Notebook on a nanobody against a NIPSNAP domain protein

The target was a NIPSNAP domain-containing protein from Microbacterium, and the sequence used may be only one domain of it. The binder was a nanobody of 124 residues. Both chains were numbered sequentially along the sequences shown here, so the nanobody numbers do not follow an antibody numbering scheme.

Target sequence: MITCVVTYTIDPDEIDAFEEFARAWMRLVDDHGGRHHGYFLPSEGASDQALALFTFPSLADYEVYRKGFGVDPQFIEADRIRDESGCVLRYERTFMRPLLPTGLDPED

Starting binder sequence: QVQLQESGGGLVQAGGSLRLSCATSTHLDNIKIVAWFRQAPGKEREFVAVLLLREGRSDYANSVKNRFTISRDNAKNTVYLQMNSLKPEDTAVYYCAARLRGSSRSRFGFGNNWGQGTQVTVSS

Structure prediction before any mutation:
Amino acid sequence: MITCVVTYTIDPDEIDAFEEFARAWMRLVDDHGGRHHGYFLPSEGASDQALALFTFPSLADYEVYRKGFGVDPQFIEADRIRDESGCVLRYERTFMRPLLPTGLDPED
Amino acid sequence: QVQLQESGGGLVQAGGSLRLSCATSTHLDNIKIVAWFRQAPGKEREFVAVLLLREGRSDYANSVKNRFTISRDNAKNTVYLQMNSLKPEDTAVYYCAARLRGSSRSRFGFGNNWGQGTQVTVSS
Repeated sequence: MITCVVTYTIDPDEIDAFEEFARAWMRLVDDHGGRHHGYFLPSEGASDQALALFTFPSLADYEVYRKGFGVDPQFIEADRIRDESGCVLRYERTFMRPLLPTGLDPED
Repeated sequence: QVQLQESGGGLVQAGGSLRLSCATSTHLDNIKIVAWFRQAPGKEREFVAVLLLREGRSDYANSVKNRFTISRDNAKNTVYLQMNSLKPEDTAVYYCAARLRGSSRSRFGFGNNWGQGTQVTVSS
């Protein structure tokens, strides 16, 4: 298993649009063979940092998911929310090996 | 549940061609994505090609781009991988996998919707 860790720098004035984008993206990941662990939004501290985590069985499965970008209507709509609002200023992706609590296996 | 069966593998000389078939037990209209993977001995499984069936969009790994073509025949419920200009490094077991439409059919990865694999061997 491989976990994609996405760190976002967001526009705090566009937090409602970022939440709409995040909800759409969680559905897309689940519909494309991933398991989303959620978005983590600013609360205390930095007002412009967010985190998302989602897991695939392998990098090869992740590549199939990526190939849908730009042509799948679900991806296009999520990208429209982001692009029109400017809610995401930048992001970084890191792939990590998951070590999950007992009973949280994505295969269940 | 969908059953997938690959065929068309074999031994071929470098520069040769093969066409792999992935026969499905359901109409292709029920399938969201068909993907081809390959795995050589001692290597991780790698992505080869993908077809998004409703959108009609195909895409490829950089290593096979312009040499491989994914296509379909709805009447036969079959997806094809045409492999041209084959190289020794294309030697692997080739697998097809499918993701069905609908949220109740979305599984982690491709779930159990894999073929058994077909061997492709490219000799010098």

Every structure and every binding outcome in these notes was generated by a structure prediction model; nothing was measured at the bench.

In the starting pose, the binder's third loop (CDR3) did much of the work. Its Phe108 sat among target residues Met1, Arg35, Thr55, Phe56, Pro57, Pro106 and Glu107. Next to it, binder Gly109 made a backbone-to-backbone hydrogen bond with target Gly33, and binder Phe110 lay against target Val64. Binder Arg99, in the same loop, met target His32. The second loop (CDR2) ran over a different patch: binder Val50 and Asp59 both met target Lys67, Asp59 through a salt bridge as well as by packing, while Glu55 touched target Pro73 and Arg57 touched target Val71. From the first loop (CDR1), Lys32 met target His32 and Ala35 met target Val64. Two framework residues, Phe37 and Phe47, added hydrophobic surface around target Ala60, Glu63, Val64 and Lys67.

The first mutant carried p.Phe108Thr, in CDR3. Taken on its own, p.Phe108Thr appeared to disfavor binding, and the predicted loss was large. The starting design remained the running best. Phe108 had touched seven target residues, from Met1 through the Thr55 to Pro57 stretch to Glu107. With threonine there, the model no longer settled on a placement that could be trusted, so no new contacts can be read. A likely reason is size: threonine is much smaller than phenylalanine and has no aromatic ring to fill the same space.

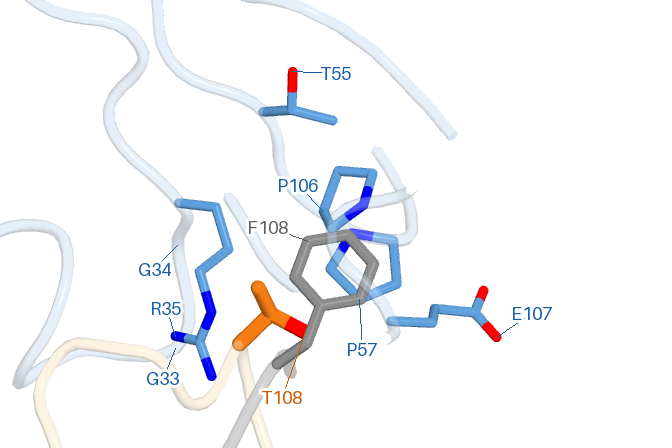
Close-up of p.Phe108Thr laid onto the earlier design's pose, with the old side chain in gray, the new one in orange and target residues, including Arg35, Thr55, Pro57 and Pro106, in blue. Dashes in these pictures mark polar contacts in a single prediction; a bond that most other predictions lack is treated as absent in the text.

The next mutant carried p.Leu52Phe, in CDR2. What p.Leu52Phe produced, where the target was concerned, was tighter predicted binding, a plain gain, and the mutant became the running best. Leu52 had made only marginal contact with target Gly68 and Val71. Phe52 packed against both of them and also reached target Lys67. The larger aromatic side chain probably covered more of this patch than leucine could.

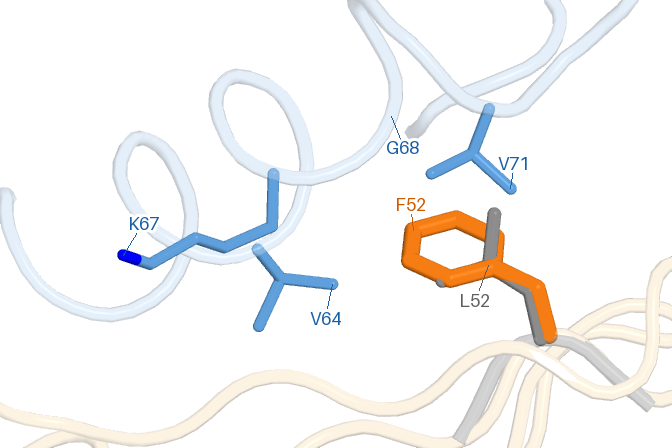
Close-up of p.Leu52Phe, with target residues Val64, Lys67, Gly68 and Val71.

The next mutant, built on the Phe52 design, carried p.Glu55Ile, also in CDR2. Summary for p.Glu55Ile: a setback, and a large one by prediction. The running best was unchanged. Glu55 had packed against target Val71 and Pro73 while sitting near target Asp72, which carries the same negative charge. On paper, isoleucine removes that repulsion and offers a greasy surface to Val71 and Pro73. Even so, the model gave no dependable pose for the mutant. Relieving the like charge was evidently not enough, and the loss of a charged, polar side chain may have mattered more.

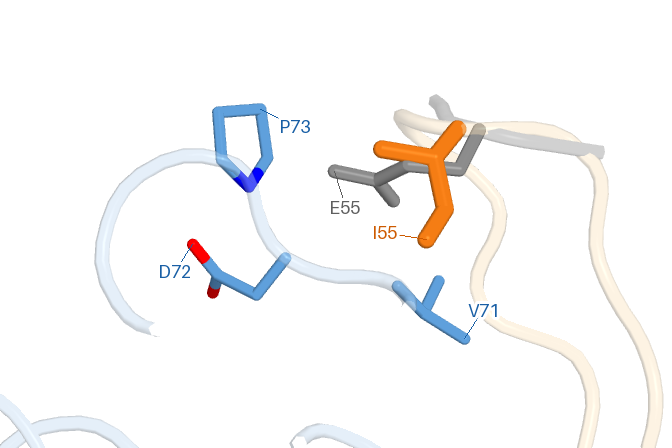
Close-up of p.Glu55Ile laid onto the earlier design's pose, with target residues Val71, Asp72 and Pro73.

The next mutant carried p.Arg99His, in CDR3. With p.Arg99His in place, the target was engaged about as well as by the running best, according to the prediction, and the running best stayed as it was. The Arg99 side chain had made hydrogen bonds to the backbone of target Asp30 and Asp31 and had packed on target His32. His99 kept only light contact with His32 and Gly33. Elsewhere, binder Lys32 picked up a hydrogen bond to target His32. That new bond may have offset part of what was given up, though the contacts alone cannot settle it.

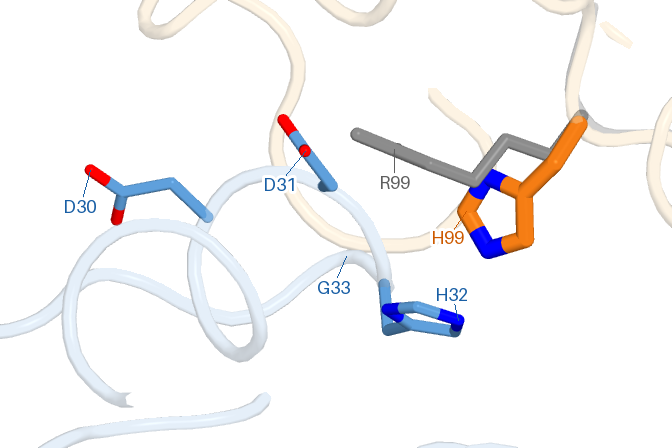
Close-up of p.Arg99His, with target residues Asp30, Asp31, His32 and Gly33.

The next mutant carried p.Phe52Asn, at the CDR2 position that had been leucine at the start. As a result of p.Phe52Asn, predicted affinity toward the target was lost, plainly though not drastically, and Phe52 was kept. The phenylalanine had packed on target Lys67, Gly68 and Val71; the asparagine side chain instead made a hydrogen bond to the backbone of Gly68. Other contacts moved too. Binder Val50 now packed on Gly68, Glu55 bonded to the backbone of Val71, and Lys32 bonded to the backbone of Asp31. Against that, Lys32 lost its salt bridge with target Asp72 and its packing on His32, and Arg57 lost its packing on Val71. The likeliest reading is that a small polar side chain could not replace the broad hydrophobic cover of the ring, even with new hydrogen bonds.

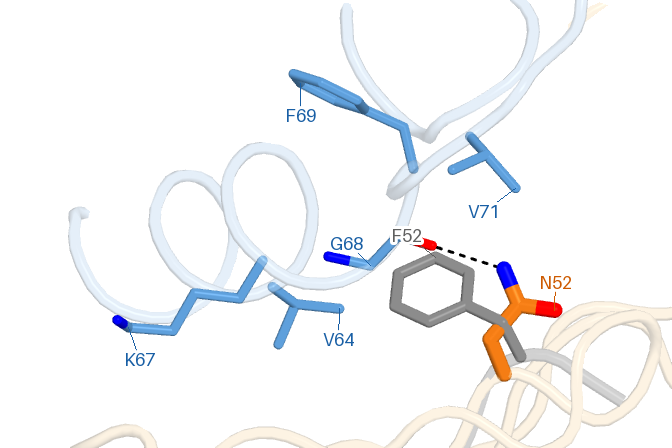
Close-up of p.Phe52Asn, with target residues Val64, Lys67, Gly68, Phe69 and Val71.

The next mutant carried p.Phe52Trp, at the same position. Taken on its own, p.Phe52Trp appeared to be binding-neutral in the prediction, and the running best kept its phenylalanine. Trp52 packed on the same three target residues as Phe52 had: Lys67, Gly68 and Val71. Binder Lys32 also gained a hydrogen bond to target His32, without any visible benefit overall. Both side chains are large and aromatic, which probably explains why one could stand in for the other.

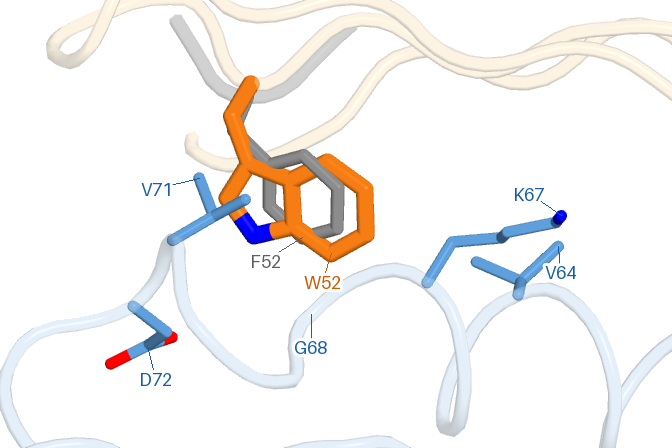
Close-up of p.Phe52Trp, with target residues Val64, Lys67, Gly68, Val71 and Asp72.

The next mutant carried p.Val50Pro, in CDR2. What p.Val50Pro produced, where the target was concerned, was much weaker predicted binding, and the running best stood. Val50 had packed on target Lys67. In the mutant the whole binder moved to a different pose, and Pro50 had no lasting contact with the target. Proline restrains the backbone in a way valine does not, so the change may have disturbed the loop itself as well as the contact with Lys67.

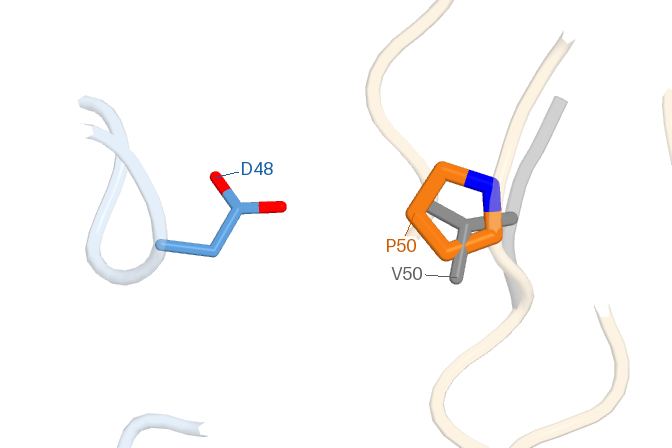
Close-up of p.Val50Pro, with the old binder laid onto the new pose and target residue Asp48 drawn.

The next mutant carried p.Gly109Arg, in CDR3. Summary for p.Gly109Arg: a setback, with a large predicted loss, so glycine stayed. Gly109 had contributed through its backbone, in the hydrogen bond shared with the backbone of target Gly33. With arginine the model offered no pose firm enough to interpret. Glycine has no side chain, and a long, charged one probably had no room where the two backbones come together.

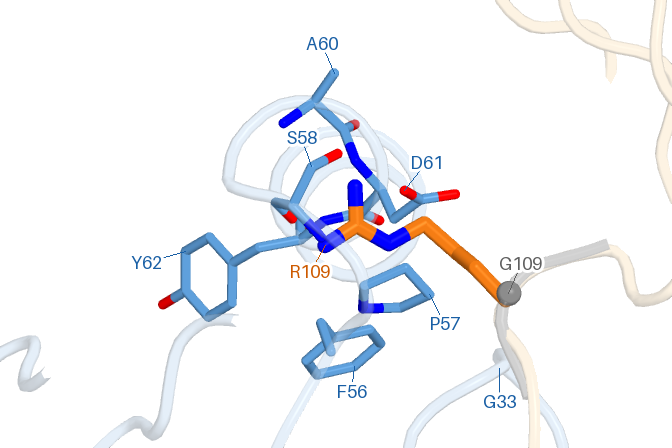
Close-up of p.Gly109Arg laid onto the earlier design's pose, with target residues including Gly33, Pro57, Ala60 and Asp61.

The next mutant carried p.Phe110Leu, also in CDR3. With p.Phe110Leu in place, the target was engaged far worse than by the running best, as the model saw it, and Phe110 was retained. Its recorded contact was modest, packing on target Val64 alone. Leucine is hydrophobic too, yet the mutant had no reliable pose. Greasiness by itself was therefore not sufficient here. The bulk or flatness of the aromatic ring may be what counted, but one contact with Val64 does not fully account for so large a drop.

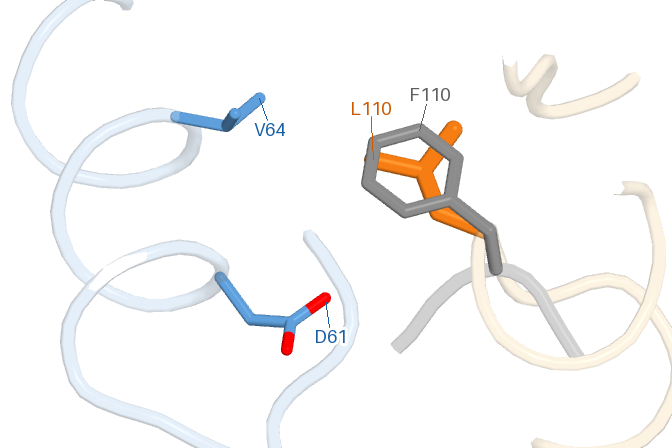
Close-up of p.Phe110Leu laid onto the earlier design's pose, with target residues Asp61 and Val64.

The next mutant carried p.Arg99Asn, returning to the CDR3 position where histidine had been tried. As a result of p.Arg99Asn, predicted affinity toward the target was neither gained nor lost, and the running best was left alone. Arg99 had bonded to the backbone of target Asp30 and Asp31 and packed on His32, whereas Asn99 held no steady contact with the target at all. The contacts do not explain why losing all of this cost so little. They do suggest that the arginine's bonds contributed less than their number implied.

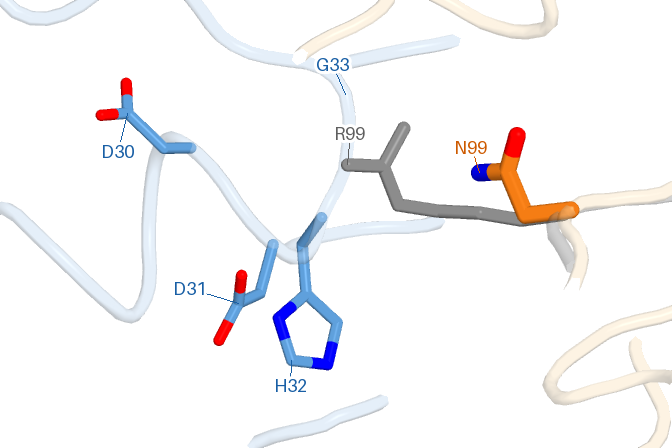
Close-up of p.Arg99Asn, with target residues Asp30, Asp31, His32 and Gly33.

The next mutant carried p.Asp59Leu, in CDR2. Taken on its own, p.Asp59Leu appeared to disfavor binding, with a large predicted loss, and the aspartate was kept. Asp59 had both packed on target Lys67 and formed a salt bridge with it. Leucine carries no charge and cannot make that bridge. Its loss is the likely reason the model could no longer place the binder with any confidence.

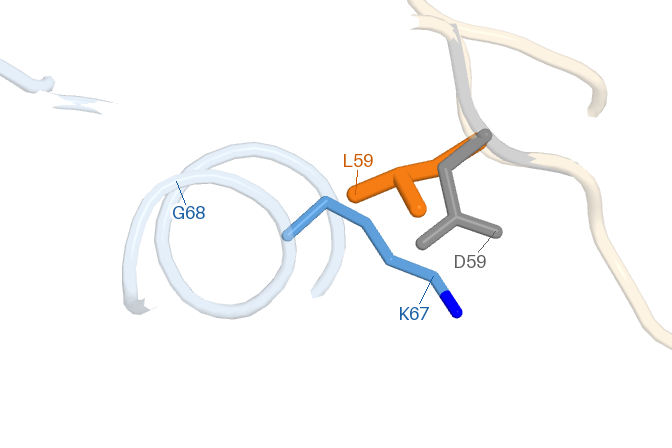
Close-up of p.Asp59Leu laid onto the earlier design's pose, with target residues Lys67 and Gly68.

The next mutant carried p.Arg57Lys, in CDR2. What p.Arg57Lys produced, where the target was concerned, was tighter binding by prediction, a plain gain, and the design with Phe52 and Lys57 became the running best. The contact itself looked the same before and after: Arg57 had packed on target Val71, and so did Lys57. The positive charge was also preserved. Nothing in the listed contacts explains the improvement, so it is better recorded as an observation than as a rule.

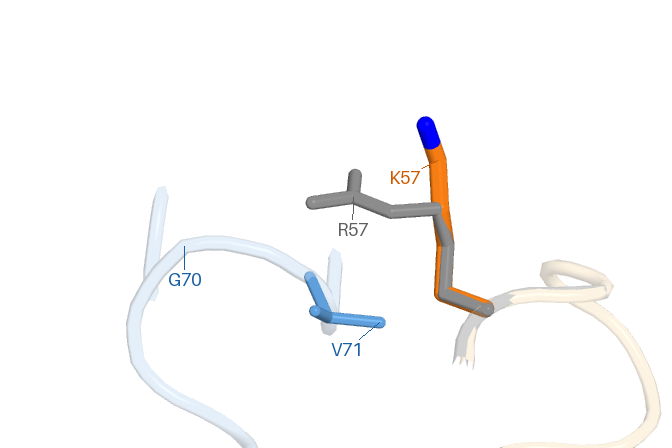
Close-up of p.Arg57Lys, with target residues Gly70 and Val71.

The next mutant carried p.Gly109Asp, at the CDR3 glycine where arginine had been tried, now in the Lys57 background. Summary for p.Gly109Asp: a setback, again large in the prediction, and the running best did not change. The backbone pairing of Gly109 with target Gly33 was once more the contact at stake, and once more no trustworthy pose came back. Arginine and aspartate carry opposite charges, so charge is unlikely to be the common problem. The presence of any side chain is the simpler suspect.

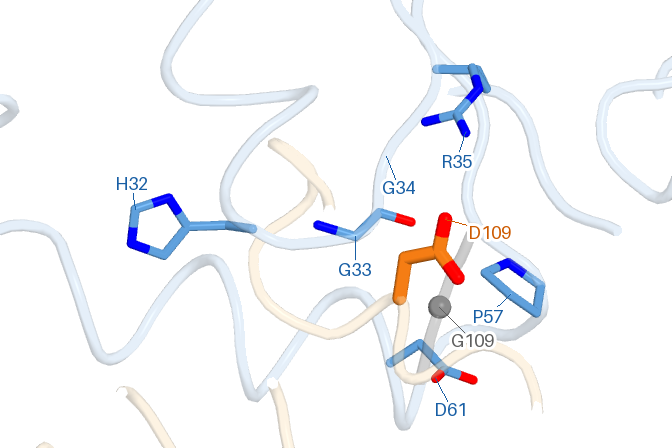
Close-up of p.Gly109Asp laid onto the earlier design's pose, with target residues including His32, Gly33, Arg35 and Asp61.

The next mutant carried p.Phe52Leu, which put back the starting residue at position 52 while keeping Lys57. With p.Phe52Leu in place, the target was predicted to be engaged worse than by the running best, by a plain margin, so phenylalanine stayed. Of the three target residues that Phe52 had covered, Leu52 kept its packing only on Val71 and lost Lys67 and Gly68. Leucine is hydrophobic but smaller and not aromatic, which fits the reduced cover. The result also showed that the advantage of Phe52 over leucine held with either arginine or lysine at position 57.

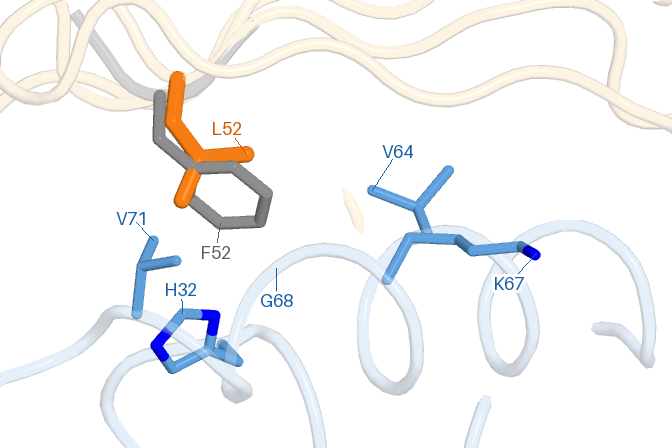
Close-up of p.Phe52Leu, with target residues His32, Val64, Lys67, Gly68 and Val71.

The next mutant carried p.Glu55Ser, at the CDR2 position where isoleucine had been tried. As a result of p.Glu55Ser, expected affinity toward the target was lost, a plain drop, and Glu55 was kept. The glutamate had packed on target Val71 and Pro73, close to the like-charged Asp72. Ser55 only grazed Val71 and no longer met Pro73. Serine is polar but short, so reduced reach is a reasonable explanation. As with isoleucine, removing the negative charge beside Asp72 brought no net benefit.

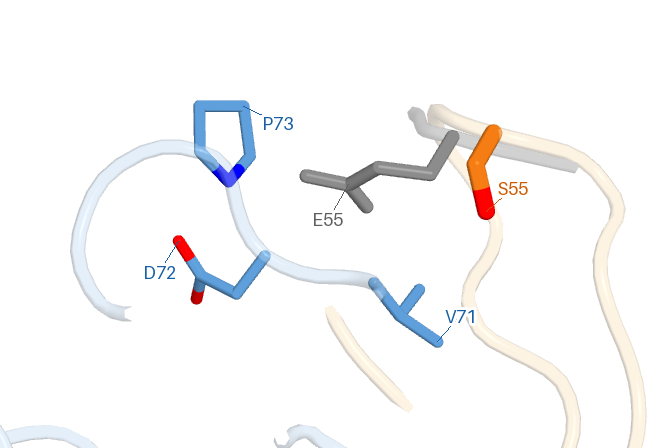
Close-up of p.Glu55Ser, with target residues Val71, Asp72 and Pro73.

The next mutant carried p.Gly109Leu, in CDR3. Taken on its own, p.Gly109Leu appeared to disfavor binding, and the predicted loss was large, leaving the running best in place. The pose was too uncertain to show whether the backbone bond with target Gly33 survived. Leucine is uncharged and hydrophobic, unlike the arginine and aspartate tried before it. Since all three failed in the prediction, the inference that this spot has no space for a side chain grew stronger.

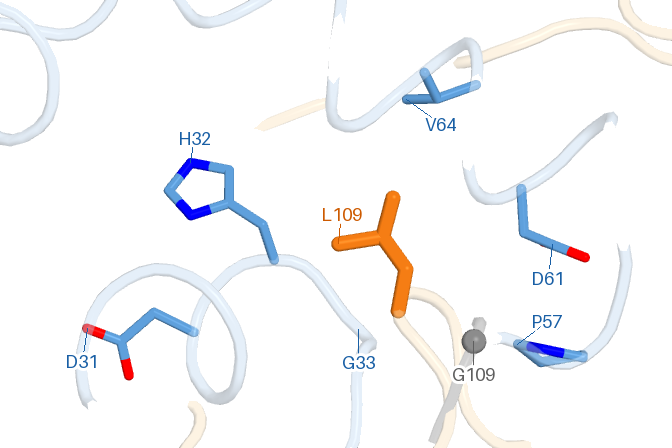
Close-up of p.Gly109Leu, with target residues including Asp31, Gly33, Pro57 and Val64.

The next mutant carried p.Val50Glu, at the CDR2 position where proline had been tried. What p.Val50Glu produced, where the target was concerned, was far weaker predicted binding, and valine remained. Val50 had packed on target Lys67, and a glutamate might have been expected to attract that lysine's positive charge. Instead the model found no pose worth trusting. Opposite charge was not enough here; burying a charged group where a small hydrophobic one had sat may have carried too high a cost.

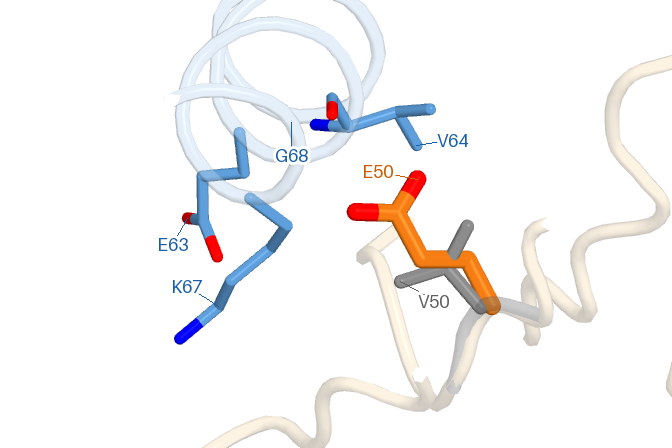
Close-up of p.Val50Glu laid onto the earlier design's pose, with target residues Glu63, Val64, Lys67 and Gly68.

The next mutant carried p.Phe52Gly, at the much-visited CDR2 position. Summary for p.Phe52Gly: a setback, and a large one in the prediction, so the running best held. Gly52 kept only a faint touch on target Val71, in place of the packing on Lys67, Gly68 and Val71. Binder Phe108 gained packing on target Gly34, but Arg99 lost its hydrogen bonds to the backbone of Asp30 and Asp31. Because the Arg99 mutants had been neutral, the loss of those bonds is unlikely to be the main cause. Removing the whole side chain at position 52 is the more probable one.

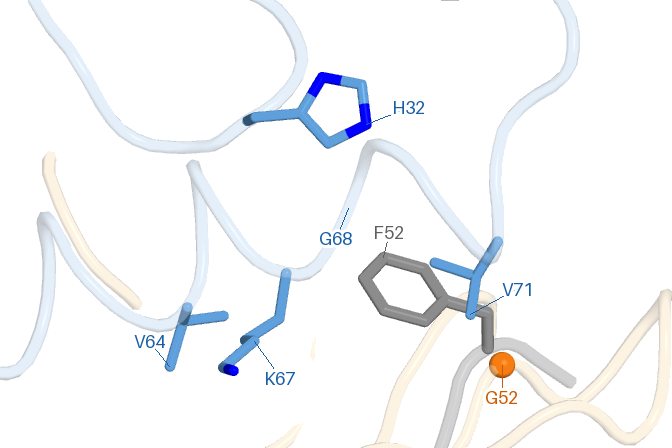
Close-up of p.Phe52Gly, with target residues His32, Val64, Lys67, Gly68 and Val71.

That was the last mutant, and the overall best was the design carrying p.Leu52Phe and p.Arg57Lys together. It was predicted to bind far better than the starting design, and its interface was modelled with confidence.

Final binder sequence: QVQLQESGGGLVQAGGSLRLSCATSTHLDNIKIVAWFRQAPGKEREFVAVLFLREGKSDYANSVKNRFTISRDNAKNTVYLQMNSLKPEDTAVYYCAARLRGSSRSRFGFGNNWGQGTQVTVSS

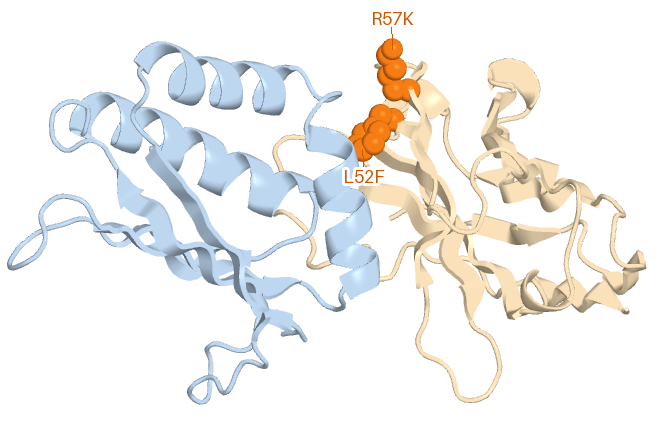
The whole final complex, with the target in pale blue, the binder in pale orange and the side chains that differ from the start, Phe52 and Lys57, as orange spheres.

Taken together, the predictions favor a binder that meets this target with two cooperating loops. In CDR3, they favor a large aromatic at position 108, set among target Met1, Arg35, Thr55, Phe56, Pro57, Pro106 and Glu107, and an aromatic at 110 against target Val64, although only one replacement was tried at each. Between them, position 109 is best left as glycine, beside target Gly33: positive, negative and hydrophobic side chains all failed there. Position 99 looks forgiving, since histidine and asparagine matched arginine.

In CDR2, the predictions favor a broad aromatic at position 52 over target Lys67, Gly68 and Val71. Phenylalanine and tryptophan were equivalent, leucine and asparagine were worse, and glycine was much worse. Position 50 favors a small hydrophobic such as valine against Lys67, not proline or glutamate. Position 59 favors an acid that can pair with Lys67, judging from the single change to leucine. Position 55 favors glutamate over serine or isoleucine despite the nearby Asp72, so a like-charge neighbor is not always worth removing. Position 57 favors lysine over arginine beside Val71, for reasons the contacts leave open. The things to avoid, on this evidence, are small side chains where an aromatic covers the target, any side chain at position 109, and the loss of the acid facing Lys67.